Scientist: The target is a bacterial CbbQ/NirQ/NorQ/GpvN family protein, with this sequence: MASELRPPPSSSPAHGCWYREVGDELSCFRAAAAASLPVLLKGPTGCGKSRLVEAMAHELDRPLVTVACNDDTGAADLLGRWLVQGGDTVWQDGPVTRAVRSGAVLYLDEIAEAREDVIVVLHPLADHRRELFLDRHDEHLVAPPEFRLVVSFNPGYRQGAKDLKPSTRQRFVTIGLDYPPATVEQEIVANEAPCDAALARRLVALARKIRALDELALRETVSTRLLVMTARLVIAGLPPRTAGEAGIVGPLTDDDETAAALRELVQLSL

The starting binder is a nanobody, numbered sequentially along its chain: DVQLQASGGGSVQAGGSLRLSCVASQNVSDFLAMGWYRQVPGSQRERVALIQDGKIYYAGSVEGRFTISRDNAKNSIYLQMNNLKPEDSAVYYCRAWYGKSYWGQGTQVTVSS

Here is the predicted structure of the unmutated complex.
Amino acid sequence: MASELRPPPSSSPAHGCWYREVGDELSCFRAAAAASLPVLLKGPTGCGKSRLVEAMAHELDRPLVTVACNDDTGAADLLGRWLVQGGDTVWQDGPVTRAVRSGAVLYLDEIAEAREDVIVVLHPLADHRRELFLDRHDEHLVAPPEFRLVVSFNPGYRQGAKDLKPSTRQRFVTIGLDYPPATVEQEIVANEAPCDAALARRLVALARKIRALDELALRETVSTRLLVMTARLVIAGLPPRTAGEAGIVGPLTDDDETAAALRELVQLSL
Amino acid sequence: DVQLQASGGGSVQAGGSLRLSCVASQNVSDFLAMGWYRQVPGSQRERVALIQDGKIYYAGSVEGRFTISRDNAKNSIYLQMNNLKPEDSAVYYCRAWYGKSYWGQGTQVTVSS
Repeated sequence: MASELRPPPSSSPAHGCWYREVGDELSCFRAAAAASLPVLLKGPTGCGKSRLVEAMAHELDRPLVTVACNDDTGAADLLGRWLVQGGDTVWQDGPVTRAVRSGAVLYLDEIAEAREDVIVVLHPLADHRRELFLDRHDEHLVAPPEFRLVVSFNPGYRQGAKDLKPSTRQRFVTIGLDYPPATVEQEIVANEAPCDAALARRLVALARKIRALDELALRETVSTRLLVMTARLVIAGLPPRTAGEAGIVGPLTDDDETAAALRELVQLSL
Repeated sequence: DVQLQASGGGSVQAGGSLRLSCVASQNVSDFLAMGWYRQVPGSQRERVALIQDGKIYYAGSVEGRFTISRDNAKNSIYLQMNNLKPEDSAVYYCRAWYGKSYWGQGTQVTVSS
């Protein structure tokens, strides 16, 4: 099937359009795209949201414009700005404006982290009007039919996670992502690092133990991305337990008691 | 409107090489993305290669044999095609996104066994 992308044998990042489907997320994305409906990808950090969007942009044969949102991300950064060139001012489109003009797939990663004025701009773009207003440039755009809006949201399972207002969430088709089943996750880790199957199995088994322990006070639990990074450290020559300290324990916590608990799991599993 | 002029096609024996060129009427550095497509009569156009934001993507059937590149000074993009096979025979088109997308005229590539 055209949507079932396979990893290239070389595993080159320039050829990394593959995505391993876990549930029905590809079918949902295709349906939303066919209906010109915006998509919200909901799931934990590192669960494959960006890979899904890259794969779908390739399947749709559209360019992909990605914006990583943070607490400094405001509407002017996304829409455009006036620049001084040779004593005059010239308008320069921002990434959202460029994506709308070109009919690209626009991916706004971690949209809840952006400033509120970004949300205000996105509302008319995300509804049936598909409009973008460039007030600072006195311009009004209607997105072409090929334009696709995709945003991502990490709901967070700990205090302090930002949330999206119901009115914003209701403008999007929501596709939930989570970590894949163990055998699929082992395949992902082995292919992405790359690493042998035994190491991938041990890393995934470790991750599943960590994810199952509710009593660990983790801001976010161990992602597949951390497993891939840990495997790459082992390939680079670190002993597995040292790699687990740097790639899993350190990124997950600064609390001494939690770190000690995680370190014990690393030592039992690696 | 953006004008794209594709050239460099021709006939070559299997295993040979060709270099396709696409000259643009706008600075190629201003394009959101640029790519090469090919079409065999009776089939849909197939994307062969794409450049966007320094990232390069190839179809699996040409990976390792074809190289896409650009030359900003000449407002051109290129497709270097090595180790050509009969199944690479097609009309090749360049494409660019600048606001909307634009297509060049086709250039025929014929690979004989």

How does it sit?

Colleague: All structures and outcomes here are computed, and none has been confirmed by experiment. The binder covers a target loop running from Asp61 to Pro63 and the strand after it. Its Leu32, Ala33, Gln52 and Trp97 gather around the target's Pro63, while its Tyr37, Arg47 and Arg95 engage the target's Asp61. To one side, binder Tyr58 and Glu63 meet target His15.

Scientist: The first trial is S29F, at a CDR1 serine with no steady hold on the target. What's the verdict?

Colleague: Unfavourable, with much weaker predicted binding. The model no longer places the binder with confidence. A bulky ring might disturb CDR1, but the contacts offer no explanation.

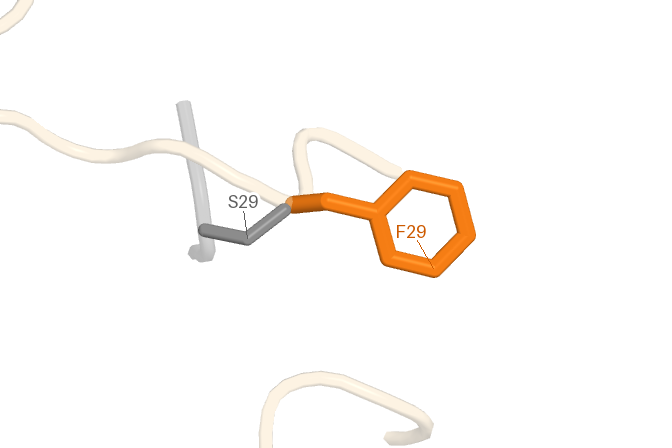
S29F laid onto the earlier pose, with old side chains gray, new ones orange and target residues blue, though none is near enough to draw here. Throughout, dashed lines are the polar contacts of just the one model drawn; only those that persist from model to model count as bonds in the text.

Scientist: The binder's Ser101, in CDR3, also lacks a steady contact. Does S101P cost us anything?

Colleague: Yes, predicted binding drops, and the pose becomes uncertain. Proline restricts the backbone, so any effect may come through the loop's shape.

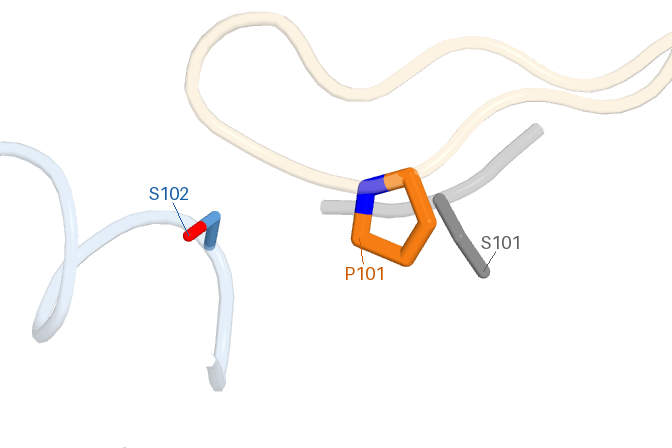
S101P beside the target's Ser102.

Scientist: Next come Y57D, Y58F and W97I. The old rings rest on the target's Cys17, His15 and Pro63, respectively. Does this variant lose affinity?

Colleague: Yes, predicted affinity falls sharply, and no reliable pose emerges. Aromatic rings stack well against proline, so losing the tryptophan could matter, but the blame can't be divided. The starting sequence remains the working design.

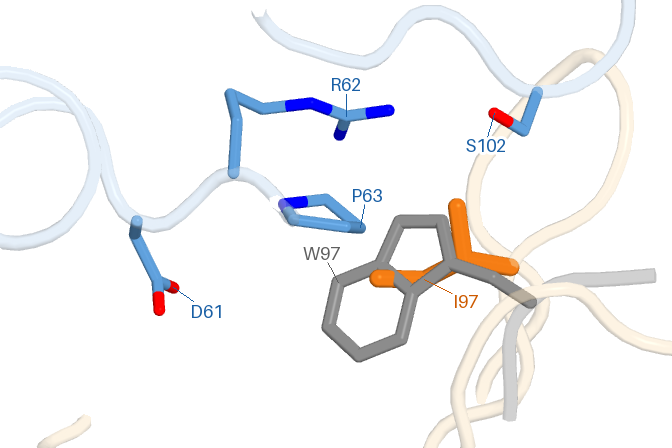
W97I with the target's Asp61, Arg62, Pro63 and Ser102.

Scientist: Now S29F and S101P come together with Q52N. The binder's Gln52, in CDR2, lies against target Pro63 and Leu64 and hydrogen-bonds to the Leu64 backbone. What's the verdict?

Colleague: Favourable: predicted binding improves, and this becomes the working design. Asn52 keeps those contacts with a shorter side chain, while Phe29 and Pro101 make no steady ones. Binder Arg95 also no longer sits close to the like-charged target Arg62. A less flexible amide may suit that backbone, but Q52N isn't tested alone. Substitutions that hurt separately can evidently belong to a better combination.

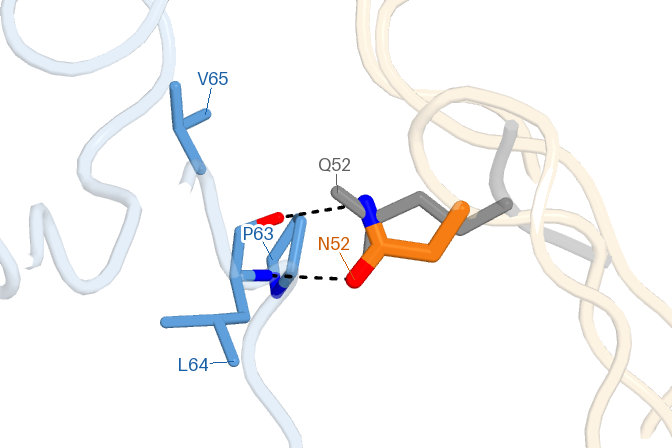
Q52N with the target's Pro63, Leu64 and Val65.

Scientist: Take Y57P, R95N and G99R. Binder Tyr57 leans on target Cys17, Arg95 forms a salt bridge with target Asp61, and Gly99 grazes target Arg101 and Ser102. Do they cost us anything?

Colleague: Yes, a great deal of predicted binding, with no trustworthy pose. Asparagine can't replace the salt bridge, an added arginine could repel target Arg101, and proline may distort CDR2. Any of these could contribute.

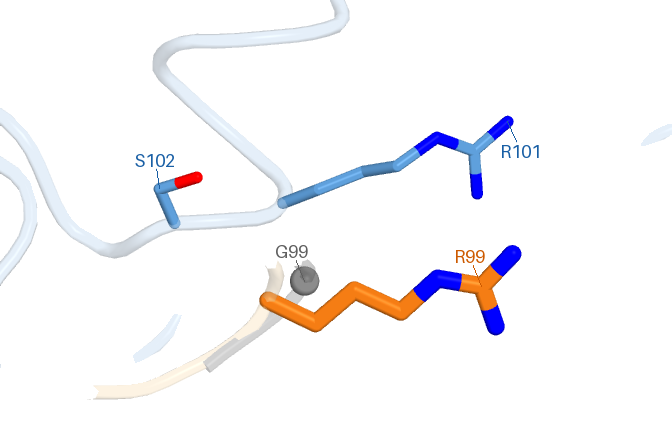
G99R laid onto the earlier pose, near the target's Arg101 and Ser102.

Scientist: And G99D alone, at that same glycine beside target Arg101 and Ser102? Does it lose affinity?

Colleague: No, it gains predicted affinity and becomes the working design. Asp99 still only brushes those residues, and binder Arg95 is back near target Arg62. No salt bridge appears at the new aspartate, so my inference is a looser attraction to an arginine-rich part of the target.

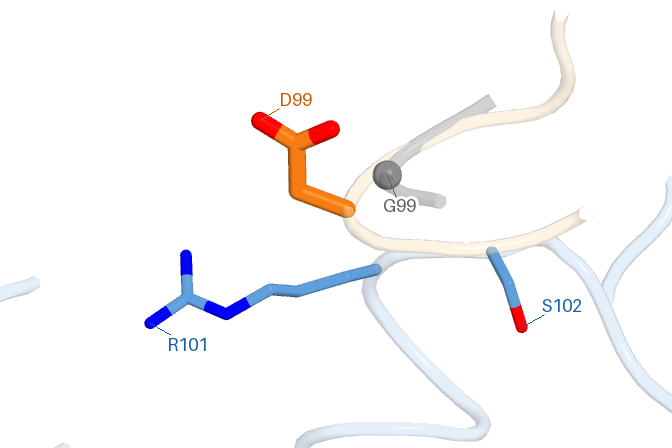
G99D near the target's Arg101 and Ser102.

Scientist: What's the verdict on A33S, M34V and L50T? Binder Ala33 sits against target Pro63, while Met34 and Leu50 have no steady partner on the target.

Colleague: Favourable: modelled binding improves, and all three join the working design. Ser33 only skims Pro63, and Val34 and Thr50 make no steady contact, but the pose shifts. Binder Leu32 now reaches target Arg98, and binder Arg47 gains a hydrogen bond to the target's His58 backbone. Binder Arg95 moves away from target Arg62, and Trp97 loses some packing on target Ser102. The substitutions may act together by reseating the binder.

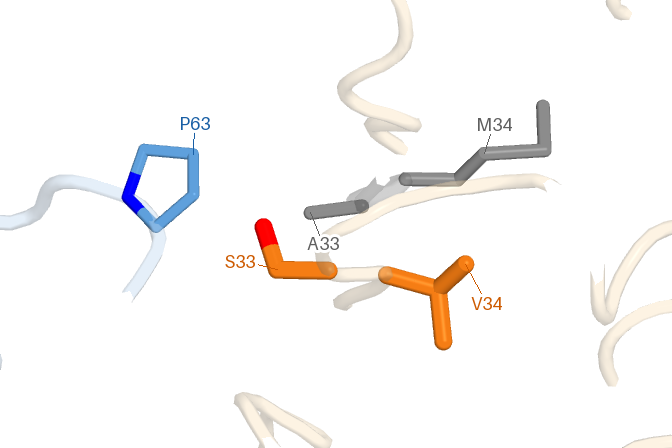
A33S and M34V with the target's Pro63.

Scientist: Next are N52M, I56Y and W97Y. Binder Asn52 now hydrogen-bonds to the backbone at target Arg62 and Leu64, and Ile56 grazes target Gly16. Trp97 covers target Arg62 and Pro63 and bonds to the Ser102 backbone. Is there a cost?

Colleague: Yes, predicted binding is far weaker, and the model can't settle on a pose. Methionine can't reproduce the amide's hydrogen bonds, and tyrosine differs from tryptophan in reach and shape. Both are plausible causes, though neither is isolated.

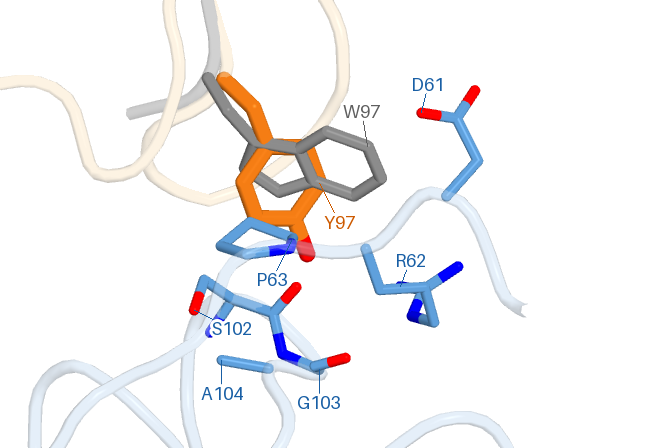
W97Y laid onto the earlier pose, with the target's Asp61 to Pro63 and Ser102 to Ala104.

Scientist: Consider L32I, I56L and Y58I. Binder Leu32 nestles against target Pro63, Val65 and Arg98, while Ile56 and Tyr58 just brush target Gly16 and Ala14. Does the variant lose affinity?

Colleague: Yes, predicted affinity is lost. Ile32 keeps the leucine's partners and adds target Ser102, while the other two lose touch. The pose shifts, and binder Asp53 gains a salt bridge to target Arg98. However, Asn52 loses its bonds to the target backbone, and binder Asp30 loses its backbone hydrogen bond to Arg98. The new contacts apparently don't make up for those.

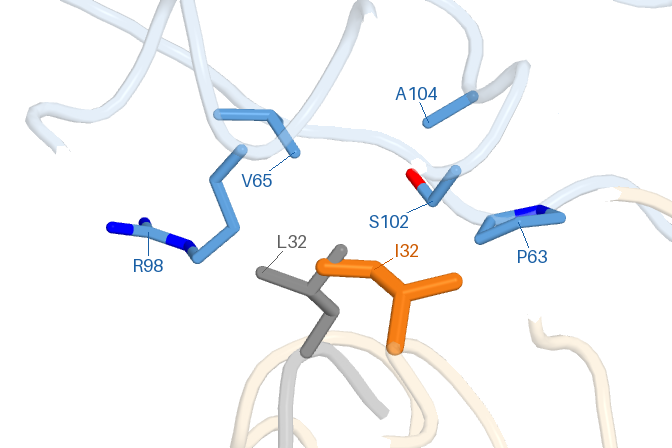
L32I with the target's Pro63, Val65, Arg98 and Ser102.

Scientist: Now L32I comes with V28I and S33A. Binder Leu32 has the same partners, Val28 has no steady one, and Ser33 skims target Pro63. What's the verdict?

Colleague: Unfavourable, with much weaker predicted binding. Ala33 rests on Pro63 again and Ile28 makes no steady contact. Ile32 keeps Pro63 and Val65 but misses target Arg98, the Asp30 bond to Arg98 goes, and binder Lys55 leaves target Glu54. CDR1 may be sitting less well, although these modest changes don't fully explain so large a drop.

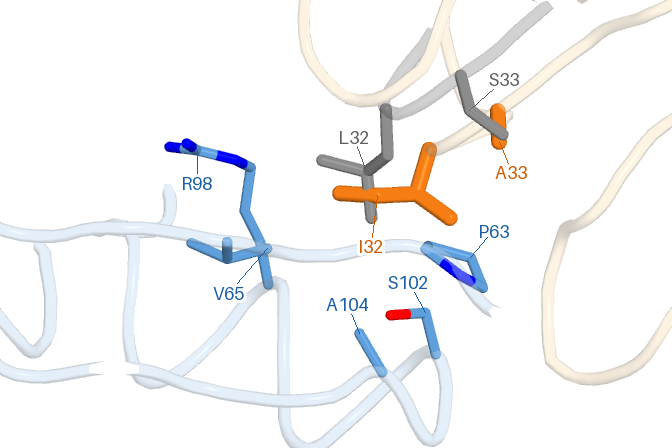
L32I and S33A with the target's Pro63, Val65 and Arg98.

Scientist: Do K55N, R95H and D99H cost us anything? Binder Lys55 lies against target Glu54, Arg95 pairs with target Asp61, and Asp99 is near target Arg101 and Ser102.

Colleague: Yes, predicted binding drops steeply. Asn55 keeps touching Glu54 and adds a hydrogen bond, and His99 stays at the margin. But His95 has no steady contact, and binder Leu32 slips off target Arg98. Histidine is shorter than arginine and mostly uncharged, so the lost salt bridge is a likely contributor.

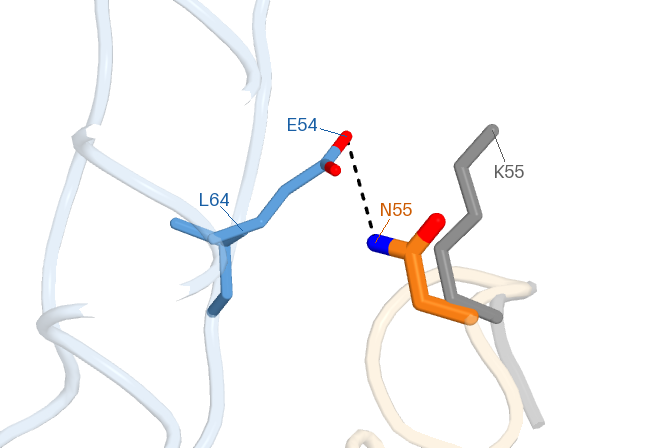
K55N with the target's Glu54 and Leu64.

Scientist: Here is R95H with S33W and Y58M. Besides that Asp61 salt bridge, the old residues offer only light touches, Ser33 on target Pro63 and Tyr58 on target Ala14. Does affinity fall?

Colleague: Yes, by a wide margin in the prediction, and no dependable pose remains. The positive charge facing Asp61 is gone again, and a rigid tryptophan might crowd the target loop.

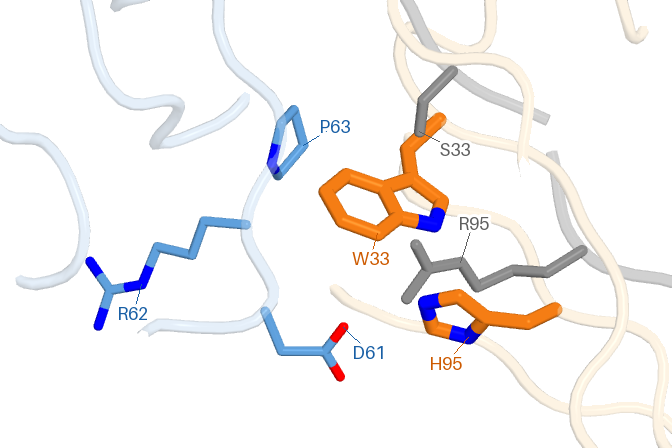
S33W and R95H with the target's Asp61, Arg62 and Pro63.

Scientist: What's the verdict on L32D, I56L and D99S? Binder Leu32 contacts target Pro63, Val65 and Arg98, Ile56 grazes target Gly16, and Asp99 grazes target Arg101 and Ser102.

Colleague: Unfavourable, with weaker predicted binding. Asp32 keeps Val65 and forms a salt bridge with Arg98, but leaves Pro63. Leu56 brushes target Cys17, and Ser99 stays peripheral. Binder Asp30 and Trp97 lose their hydrogen bonds to target Arg98 and Ser102. A charge may be a poor trade for nonpolar cover on Pro63, and removing the acid at 99 may add to the loss.

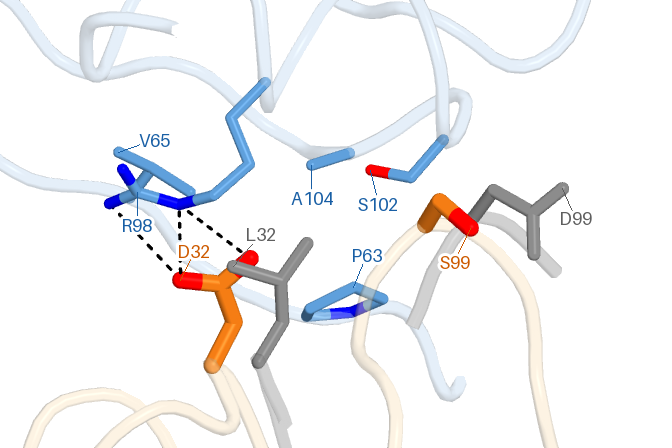
L32D and D99S with the target's Pro63, Val65, Arg98 and Ser102.

Scientist: Take L32V, Y57L and Y98L. Binder Leu32 spans that same patch, Tyr57 now rests on target His58, and binder Tyr98 lightly touches target Arg98 and Ser102. Is there a cost?

Colleague: Yes, a large one in predicted binding. Val32 touches target Pro63 and Ser102 but misses Val65 and Arg98, Leu57 loses contact, and Leu98 stays marginal. The pose shifts. Binder Asp53 gains a salt bridge to target Arg98, but hydrogen bonds go from Asp30 to Arg98, Tyr37 to Asp61, and Arg47 to the His58 backbone. The smaller side chains may let the binder slide out of register.

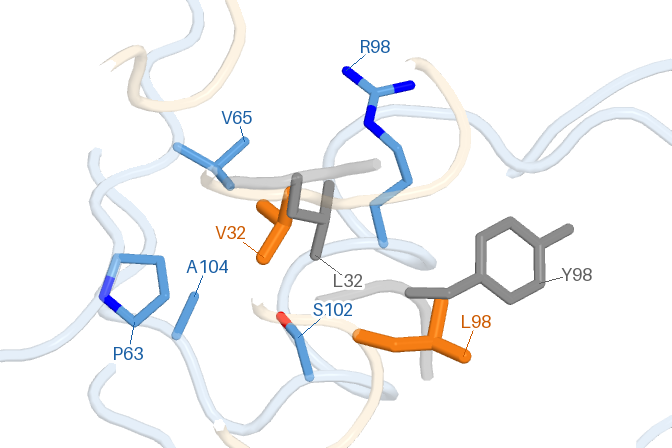
L32V and Y98L with the target's Pro63, Val65, Arg98 and Ser102.

Scientist: Next are L32D, N52P and D53N. Binder Leu32 and Asn52 both meet target Pro63, with Asn52 bonded to the neighbouring backbone. Asp53 lies on target Leu64 and hydrogen-bonds to target Thr66. Does this variant lose affinity?

Colleague: Yes, predicted affinity falls a long way, and the placement is unreliable. Proline can't donate hydrogen bonds, and aspartate removes nonpolar surface, so the hold around Pro63 probably suffers from both sides.

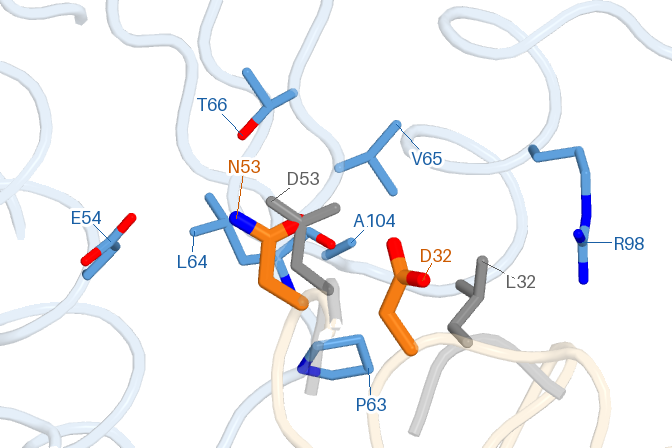
L32D and D53N laid onto the earlier pose, with the target's Pro63 to Thr66 and Arg98.

Scientist: What about D30N, S33R and N52S? Binder Asp30 has its backbone bond to target Arg98, Ser33 skims target Pro63, and Asn52 holds the backbone on either side of that proline. What's the verdict?

Colleague: Unfavourable: predicted binding weakens. Arg33 lies along the target loop, forming a salt bridge with Asp61 and a hydrogen bond to the Arg62 backbone. But Asn30 loses contact, Ser52 hardly reaches the target, and binder Asp53 lets go of target Leu64 and Thr66. Binder Arg95 also nears target Arg62 again. Serine seems too short to stand in for asparagine, though it isn't tested alone.

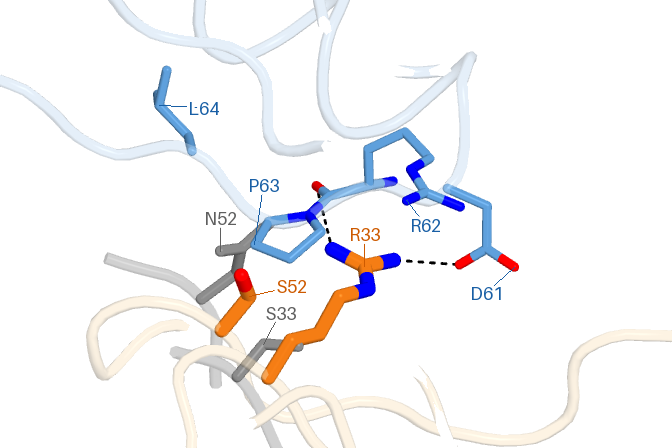
S33R and N52S with the target's Asp61, Arg62, Pro63 and Leu64.

Scientist: Which design comes out best overall?

Colleague: The working design carrying S29F, A33S, M34V, L50T, Q52N, G99D and S101P. It is predicted to bind far better than the start, with a confidently modelled interface. Its sequence is: DVQLQASGGGSVQAGGSLRLSCVASQNVFDFLSVGWYRQVPGSQRERVATINDGKIYYAGSVEGRFTISRDNAKNSIYLQMNNLKPEDSAVYYCRAWYDKPYWGQGTQVTVSS

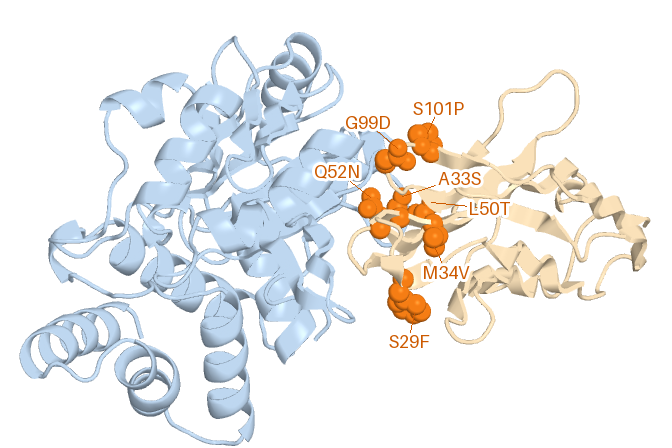
The final complex, with the target pale blue, the binder pale orange and side chains that differ from the start as orange spheres.

Scientist: So what does this target want from a binder?

Colleague: The predictions favour nonpolar cover around the target's Pro63, from leucine at binder position 32 and tryptophan at 97, with asparagine at 52 bonding to the exposed target backbone. They favour Arg47, Arg95 and Tyr37 around the target's Asp61, and an acid at binder position 99, near target Arg101. At the rim, binder Asp30, Asp53, Lys55, Tyr57 and Glu63 meet target Arg98, Thr66, Glu54, His58 and His15, respectively.

They disfavour removing the positive charge at binder position 95, replacing Leu32 or Trp97, and giving up the amide at 52. In these trials, a new salt bridge never pays off when established hydrogen bonds are lost with it. Most of that evidence comes from combined substitutions, and only G99D shows a predicted gain on its own.